# Mutating a minibinder against Pcc1, step by step

The surface this binder covers on Pcc1, a protein from a Desulfurococcaceae archaeon annotated as a transcription factor, consists of an exposed β-strand edge and the long helix beside it. The 93-residue minibinder pairs its fourth strand with that edge and lays its first helix along the target's helix.

Target sequence: MRLGITYRVRADSSVLNALHRALVPEILSLPSTCTGEVSTTQSDLVILVECSSLSKLRAVNNNLIGLVILLLRIVGELSNDRDST

Starting binder: MLSRLVRRLRRRRRRTRVIARVFNNIFWELVERVRDEGVDRLDIEVVIVVADDEAPPEPFDARFSIRDGVVTATLTVGNATLTRSMRVRRRRR

Backbone model:
């Protein structure tokens, strides 16, 4: 049985490029019971993950989502000028 | 100086883990509701607020939905939107 999740991030292209660079190693290091792809367009980054069980899918996604949220918080702060004033 | 910066970085990572945990827990609960109870349609709006003694409360808007067997969760982080979706089939017994 294969179970899959799709992630879609809509953000500025510079943010998406940073995410893509950080996520490729994570996708390449997935356990053998899971597969993943990451790709970008001008406005979206898309991650597809499939695993053989729900528990494996859940564990992989816990790691991915934490990294994505952290990067969005860091990059969002750098691209905003409100804190500097 | 350096130890204060390290503590701030560790706190930021910890707060991010809390946000991710709440967001994930609700998502997987909804997956189970579809699988076990056959929930067809649901919309929930949630504000996740992370707070500690050293920094102001930080709110995050999240939305969860079920439609046609697809569980969708959206989190807004600054100007970015993160959406996670999964097609889920109801268990037959």
């Amino acid at each position: 049985m294969r179970l899959g999740i799709t992630y879609r991030v809509r953000a500025d292209s510079s943010v998406l490029n940073a995410l893509h660079r950080a996520l490729v190693p994570e996708i390449l290091s997935l356990p053998s019971t899971c597969t993943g792809e990451v790709s970008t367009t001008q406005s979206d980054l898309v991650i597809l993950v499939e695993c053989s069980s729900l528990s494996k899918l859940r564990a992989v996604n816990n790691n991915l989502i934490g990294l994505v949220i952290l990067l969005l918080r860091i990059v969002g702060e750098l691209s905003n000028d409100r804190d500097s004033t | 100086m350096l130890s204060r910066l390290v503590r701030r970085l560790r706190r930021r990572r910890r707060r991010t883990r809390v946000i991710a945990r709440v967001f994930n827990n609700i998502f997987w609960e909804l997956v189970e509701r579809v699988r076990d109870e056959g929930v067809d349609r649901l919309d929930i709006e949630v504000v996740i607020v992370v707070a500690d003694d050293e920094a102001p409360p930080e709110p995050f808007d999240a939305r969860f939905s079920i439609r046609d067997g697809v569980v969708t969760a959206t989190l807004t982080v600054g100007n970015a939107t993160l959406t996670r979706s999964m097609r889920v089939r109801r268990r037959r017994r």

All structures and binding effects here are computed rather than measured, so they may be mistaken. Each step mutates the best design so far and is compared with it. Mutations always refer to the binder.

## Step 1: R35L and R89E

Together, R35L and R89E are predicted to improve binding. In helix 1, R35 rests against target L54, which the new leucine only grazes. Loop position 89 has no lasting contact either way. Elsewhere, binder N24 settles against target N62, and binder W28 gains a hydrogen bond to it. Shedding positive charge may help this arginine-rich binder, though the two effects cannot be separated. Both mutations are kept.

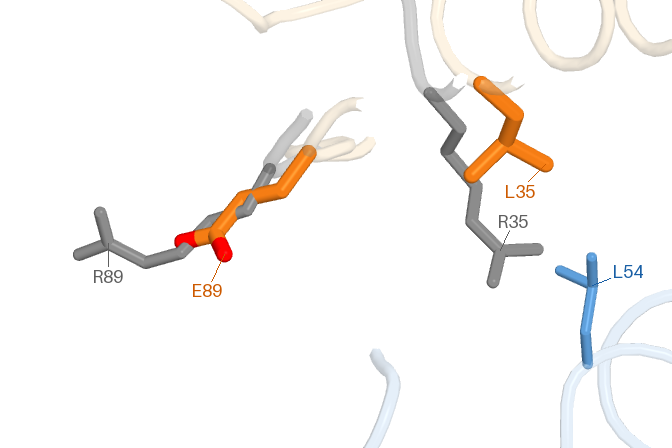
R35L and R89E with target L54, showing old side chains in gray, new ones in orange and target residues in blue. Here and below, any dashes link polar atoms that lie close in one sampled model; some don't hold up in repeat predictions, and the text doesn't count them.

## Step 2: S85D

S85D is expected to leave affinity about the same. This strand 4 residue hydrogen-bonds to target T6 backbone to backbone, which aspartate does just as serine does. Binder R12 loses some contact with target R73 and E77, at no evident cost. Serine stays.

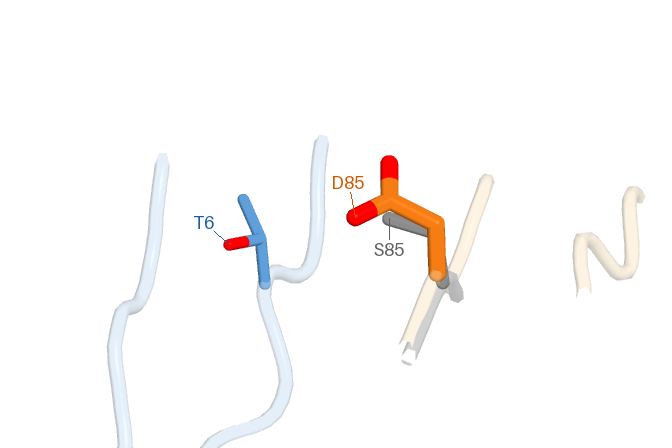
S85D with target T6.

## Step 3: R12I, L30M and R41E

The combination of R12I, L30M and R41E is computed to be favorable. In helix 1, R12 touches target L70, R73, I74 and E77 and forms a salt bridge with E77. Isoleucine gives up that bridge and the L70 and I74 contacts, but still meets R73 and E77 and keeps the backbone hydrogen bond to R73.

Binder R8 and L9 now reach target E77 and I74, respectively, so neighbors may be compensating. Positions 30 (helix 1) and 41 (strand 1) make no stable target contact, but could matter through folding or charge. No single mutation can be credited, and all three carry forward.

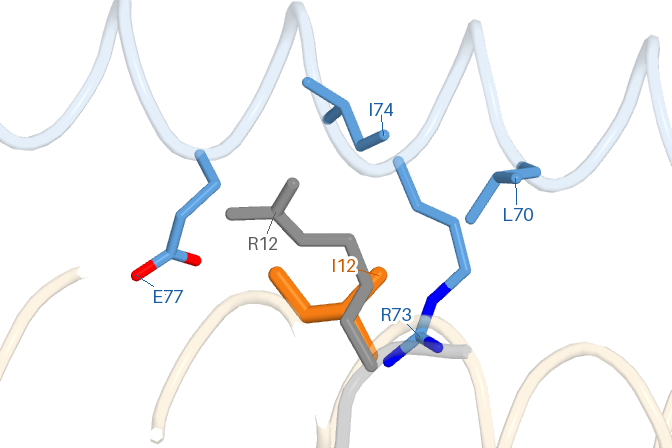
R12I with target L70, R73, I74 and E77.

## Step 4: R8Y and S85H

Pairing R8Y with S85H is predicted to impair binding. Binder R8, in helix 1, forms salt bridges with target E77 and D81. Tyrosine touches and hydrogen-bonds to E77 but has no positive charge to offer this acidic patch. Since H85 preserves the backbone bond to target T6, the lost bridges are the likelier cause. The pair is dropped.

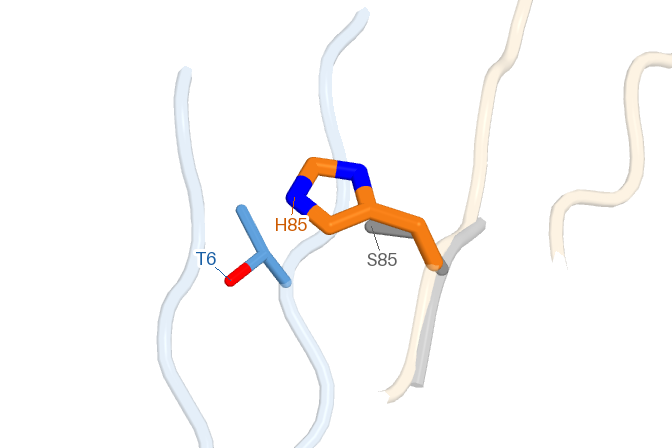
S85H with target T6.

## Step 5: S85T

With S85T, predicted binding hardly moves. Threonine generally suits β-strands, but it makes the same backbone bond to target T6 and adds no contact. Serine is retained.

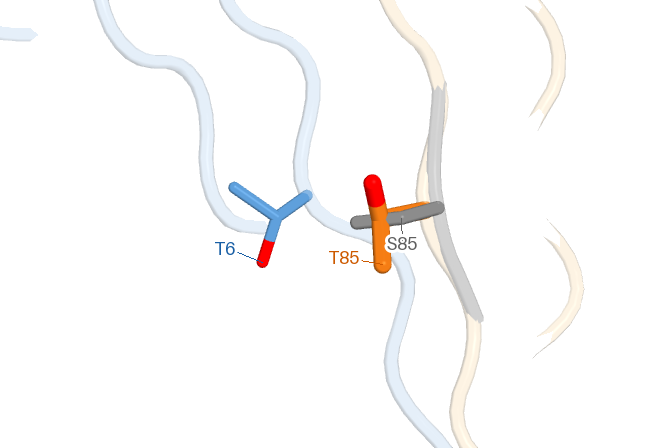
S85T with target T6.

## Step 6: E89L

E89L is computed to be neutral. The loop glutamate only brushes target M1, and leucine finds no steady partner, so its hydrophobic surface apparently goes unused. E89 remains.

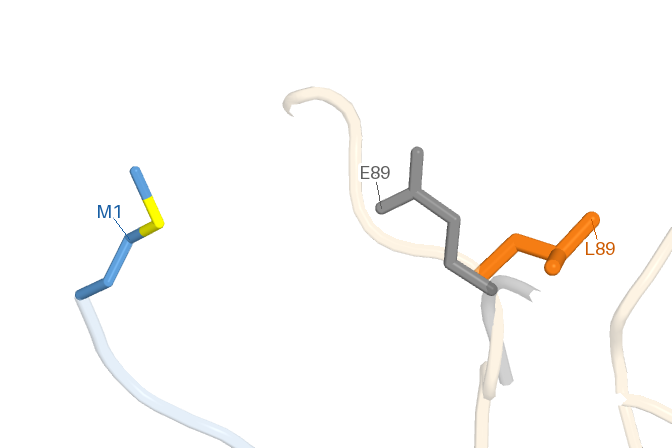
E89L with target M1.

## Step 7: L5E

No real change in affinity is expected from L5E. Near the start of helix 1, leucine skims target L78, while glutamate makes no lasting contact. Binder R8 and I12 lose some contact with target E77, as does binder L9 with target I74, suggesting that close packing at this end matters little. L5 stays.

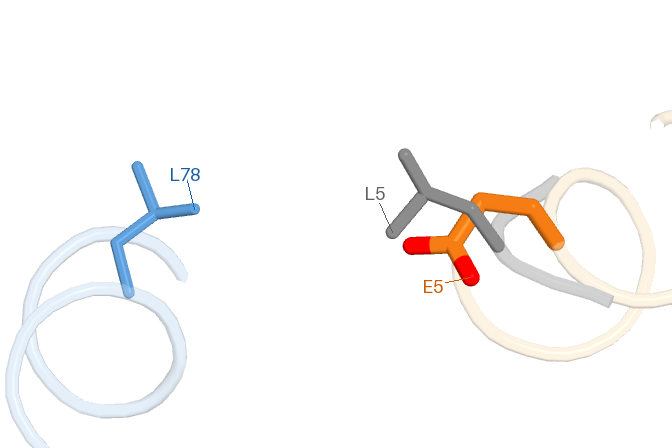
L5E with target L78.

## Step 8: N24Y

N24Y is predicted to diminish binding. Binder N24, in helix 1, sits against target N62 and hydrogen-bonds to its backbone. Tyrosine lies against target R58 and N62 without that bond, and binder W28 loses its own hydrogen bond to N62. New contacts from binder W28 to target L57 and binder R84 to target N61 do not make up the difference. A bulky ring probably fits this polar spot less well than a compact amide, and the mutation is discarded.

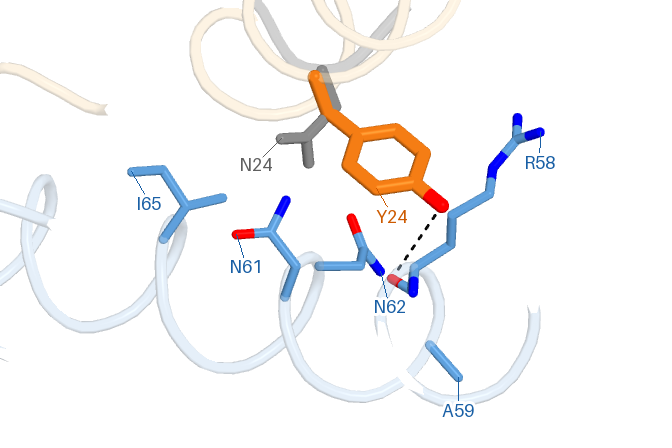
N24Y with target R58, A59, N61, N62 and I65.

## Step 9: E32Y, N79W and L82Y

Combining E32Y, N79W and L82Y is expected to reduce affinity sharply. In helix 1, E32 trades its salt bridge with target R58 for a tyrosine contact with target L54. Loop position 79 stays marginal as either residue. On strand 4, L82 nestles against target I65 and V68, and tyrosine extends to Y7 and I69 as well.

Those extra contacts may reflect crowding between the target's strand and helix, especially as binder N24 and W28 both lose their hydrogen bonds to target N62. The missing salt bridge could also contribute. None of the three is kept.

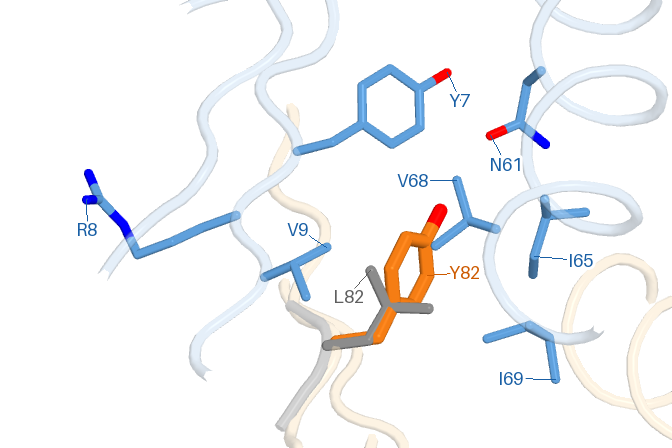
L82Y with target Y7, R8, V9, N61, I65, V68 and I69.

## Step 10: R84N

On its own, R84N is predicted to boost binding. The strand 4 arginine lies against target I5 and Y7. Asparagine keeps the Y7 contact and hydrogen-bonds to target N61. Binder F27 now reaches target I5, while binder N24 switches its hydrogen bond from the target's N62 backbone to N61 and touches I65.

Removing a long, positive side chain from this largely uncharged site plausibly lets the neighbors settle. This becomes the best design so far.

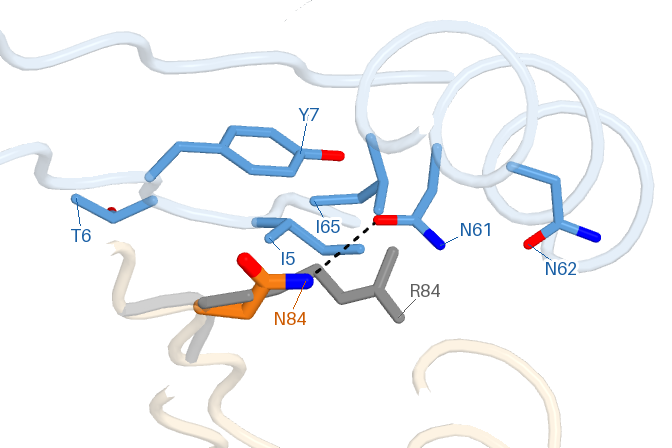
R84N with target I5, T6, Y7, N61, N62 and I65.

## Step 11: N24S, E58D and V77T

As a set, N24S, E58D and V77T are computed to be unfavorable. S24 hydrogen-bonds to target N61 and N62 but lacks asparagine's packing against N62 and I65. On strand 2, D58 preserves the salt bridge to target R73. On strand 3, V77 touches target L72 and R73, whereas the more polar threonine reaches only L72. Binder L82 also loses contact with target I65. Thinner packing may explain the result, and the set is dropped.

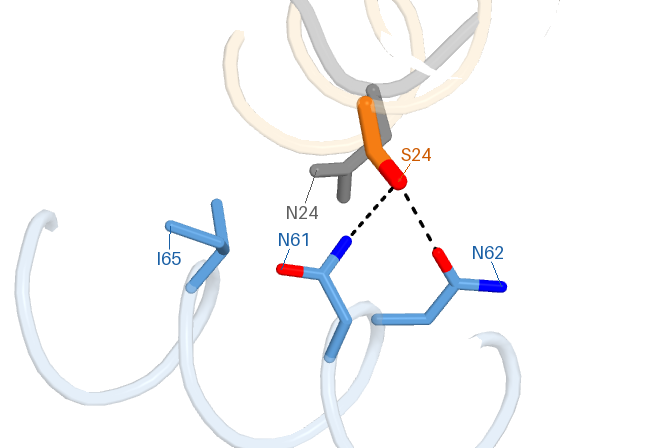
N24S with target N61, N62 and I65.

## Step 12: R91Y

R91Y makes little difference to predicted binding. This loop arginine near the C-terminus only grazes target L54, and tyrosine forms no stable contact, so little is lost or gained. R91 stays.

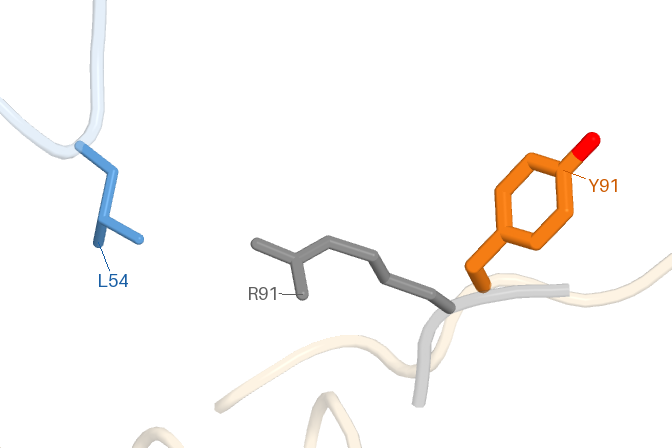
R91Y with target L54.

## Step 13: I12V, F27K and E58N

Taken together, I12V, F27K and E58N are predicted to impair binding severely. V12 retains isoleucine's contacts with target R73 and E77, making it the least likely cause. F27K replaces a helix 1 ring resting on target I5 with a charged side chain that scarcely reaches I5 or N61. E58N removes the negative charge and with it the salt bridge to target R73. Either loss could be costly, and none of these mutations is adopted.

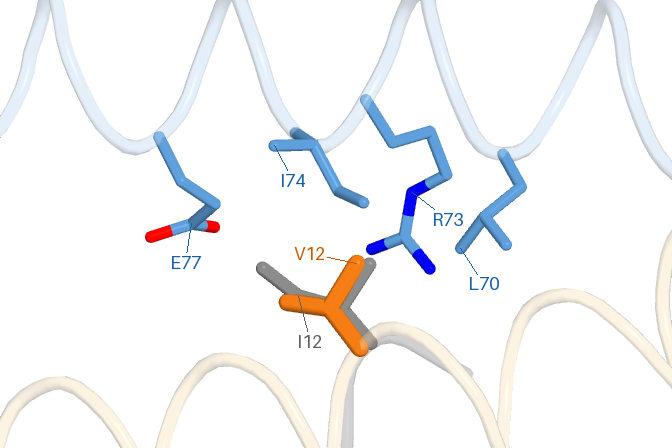
I12V with target L70, R73, I74 and E77.

## Step 14: N24D and F60Y

Affinity is expected to be reduced by N24D with F60Y. D24 keeps the hydrogen bond to target N61 and the contact with I65, but loses touch with N62. On strand 2, Y60 lies against target R73 as phenylalanine does and adds a hydrogen bond to it.

Meanwhile, binder T16 loses its bond to R73, binder W28 its bond to N62, and binder F23 its contact with I65. The hydroxyl may merely displace an existing partner, and a charge at 24 may suit its neutral surroundings poorly. Neither mutation is kept.

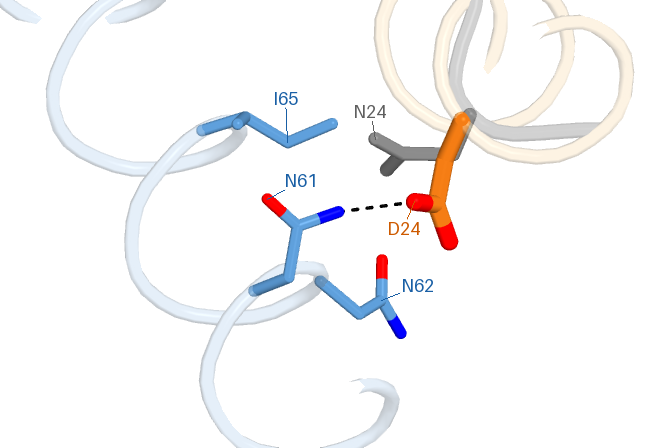
N24D with target N61, N62 and I65.

## Step 15: L35E, L82V and N84A

The net effect of L35E, L82V and N84A is computed to be negligible. Position 35 still only skims target L54. V82 keeps target V68 and exchanges I65 for V9. A84 touches target Y7 but cannot hydrogen-bond to N61.

The salt bridge from binder E32 to target R58 disappears too, as does the bond from binder W28 to target N62. Unless the mutations offset one another, none of these interactions seems essential. The best design so far is unchanged.

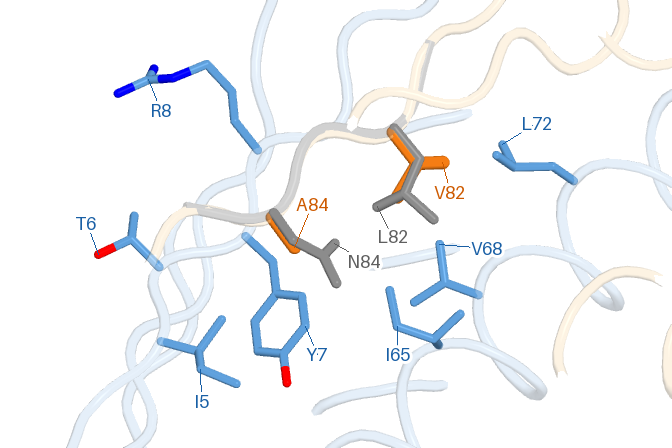
L82V and N84A with target I5, T6, Y7, R8, I65, V68 and L72.

## Step 16: N84E and S85R

N84E plus S85R is predicted to leave binding roughly level. Glutamate reproduces asparagine's contact with target Y7 and hydrogen bond to N61, and also touches I65. R85 maintains the backbone bond to target T6. Along with the alanine result, this suggests that the gain at 84 comes more from removing arginine than from anything unique to asparagine. The pair is not carried forward.

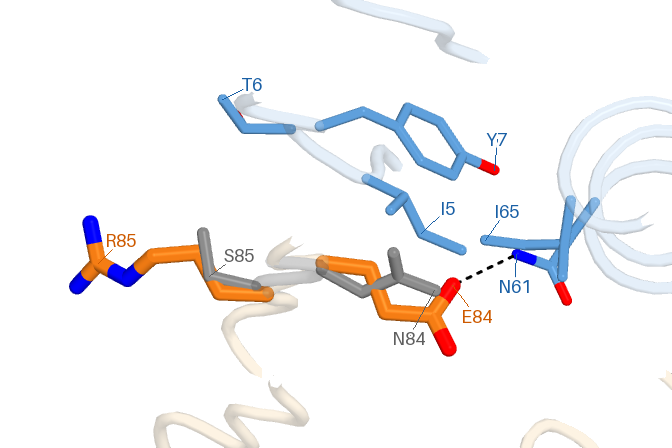
N84E and S85R with target I5, T6, Y7, N61 and I65.

## Step 17: R13M, F60Q and R91W

Jointly, R13M, F60Q and R91W are predicted to diminish binding. In helix 1, M13 touches target L70 just as arginine does. W91 replaces a glancing contact with target L54 by packing against M1 and L3. Q60, however, hardly reaches target R73, which the phenylalanine ring lies against, and binder I12 loses both its contact and its backbone bond with R73. Weaker support around that arginine probably outweighs anything gained in the loop. All three are dropped.

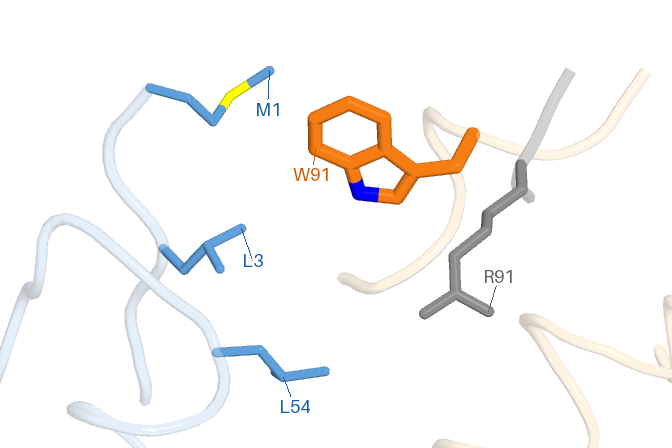
R91W with target M1, L3 and L54.

## The resulting design

The best design overall comes from step 10 and carries R12I, L30M, R35L, R41E, R84N and R89E. It is predicted to bind far better than the starting binder, with a confidently modelled interface.

Final binder: MLSRLVRRLRRIRRRTRVIARVFNNIFWEMVERVLDEGVDELDIEVVIVVADDEAPPEPFDARFSIRDGVVTATLTVGNATLTNSMRVERRRR

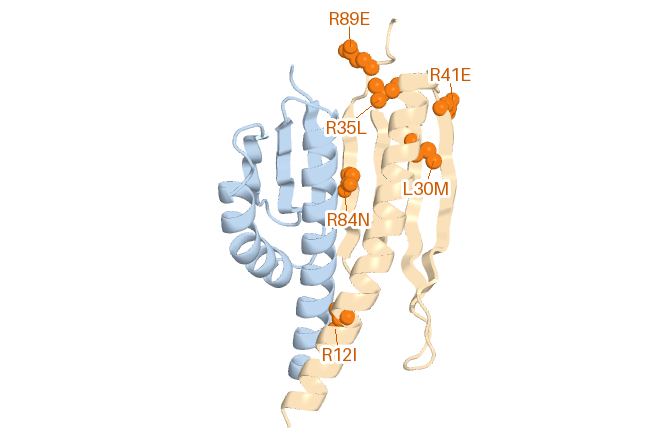
The final complex, with the target in pale blue, the binder in pale orange and side chains that differ from the start as orange spheres.

## What Pcc1 wants from a binder

The predictions favor a strand whose backbone pairs binder positions 81, 83 and 85 with target R10, R8 and T6, with little preference for the side chain at 85. Beside it, they favor hydrophobic cover: binder F27, W28 and M86 around target I5, F23 and L82 on target I65, and L75 and V77 on target I69 and L72, respectively. Position 82 appears to suit a modest aliphatic residue, and 84 something shorter than arginine and not positive. Near target N61 and N62, asparagine is preferred at binder 24.

Charge seems most useful where it has a partner, with binder R8 facing target E77 and D81, and an acid at binder 58 facing target R73. That arginine is also supported by the ring of binder F60, by T16 and by the backbone at 12.

The predictions argue against tyrosine at 24 and, less firmly because these mutations come in groups, against a large ring at 82, lysine at 27, or stripping R73 of its partners. The single substitutions that leave predicted binding unchanged at peripheral positions 5, 89 and 91 suggest there is less to gain there.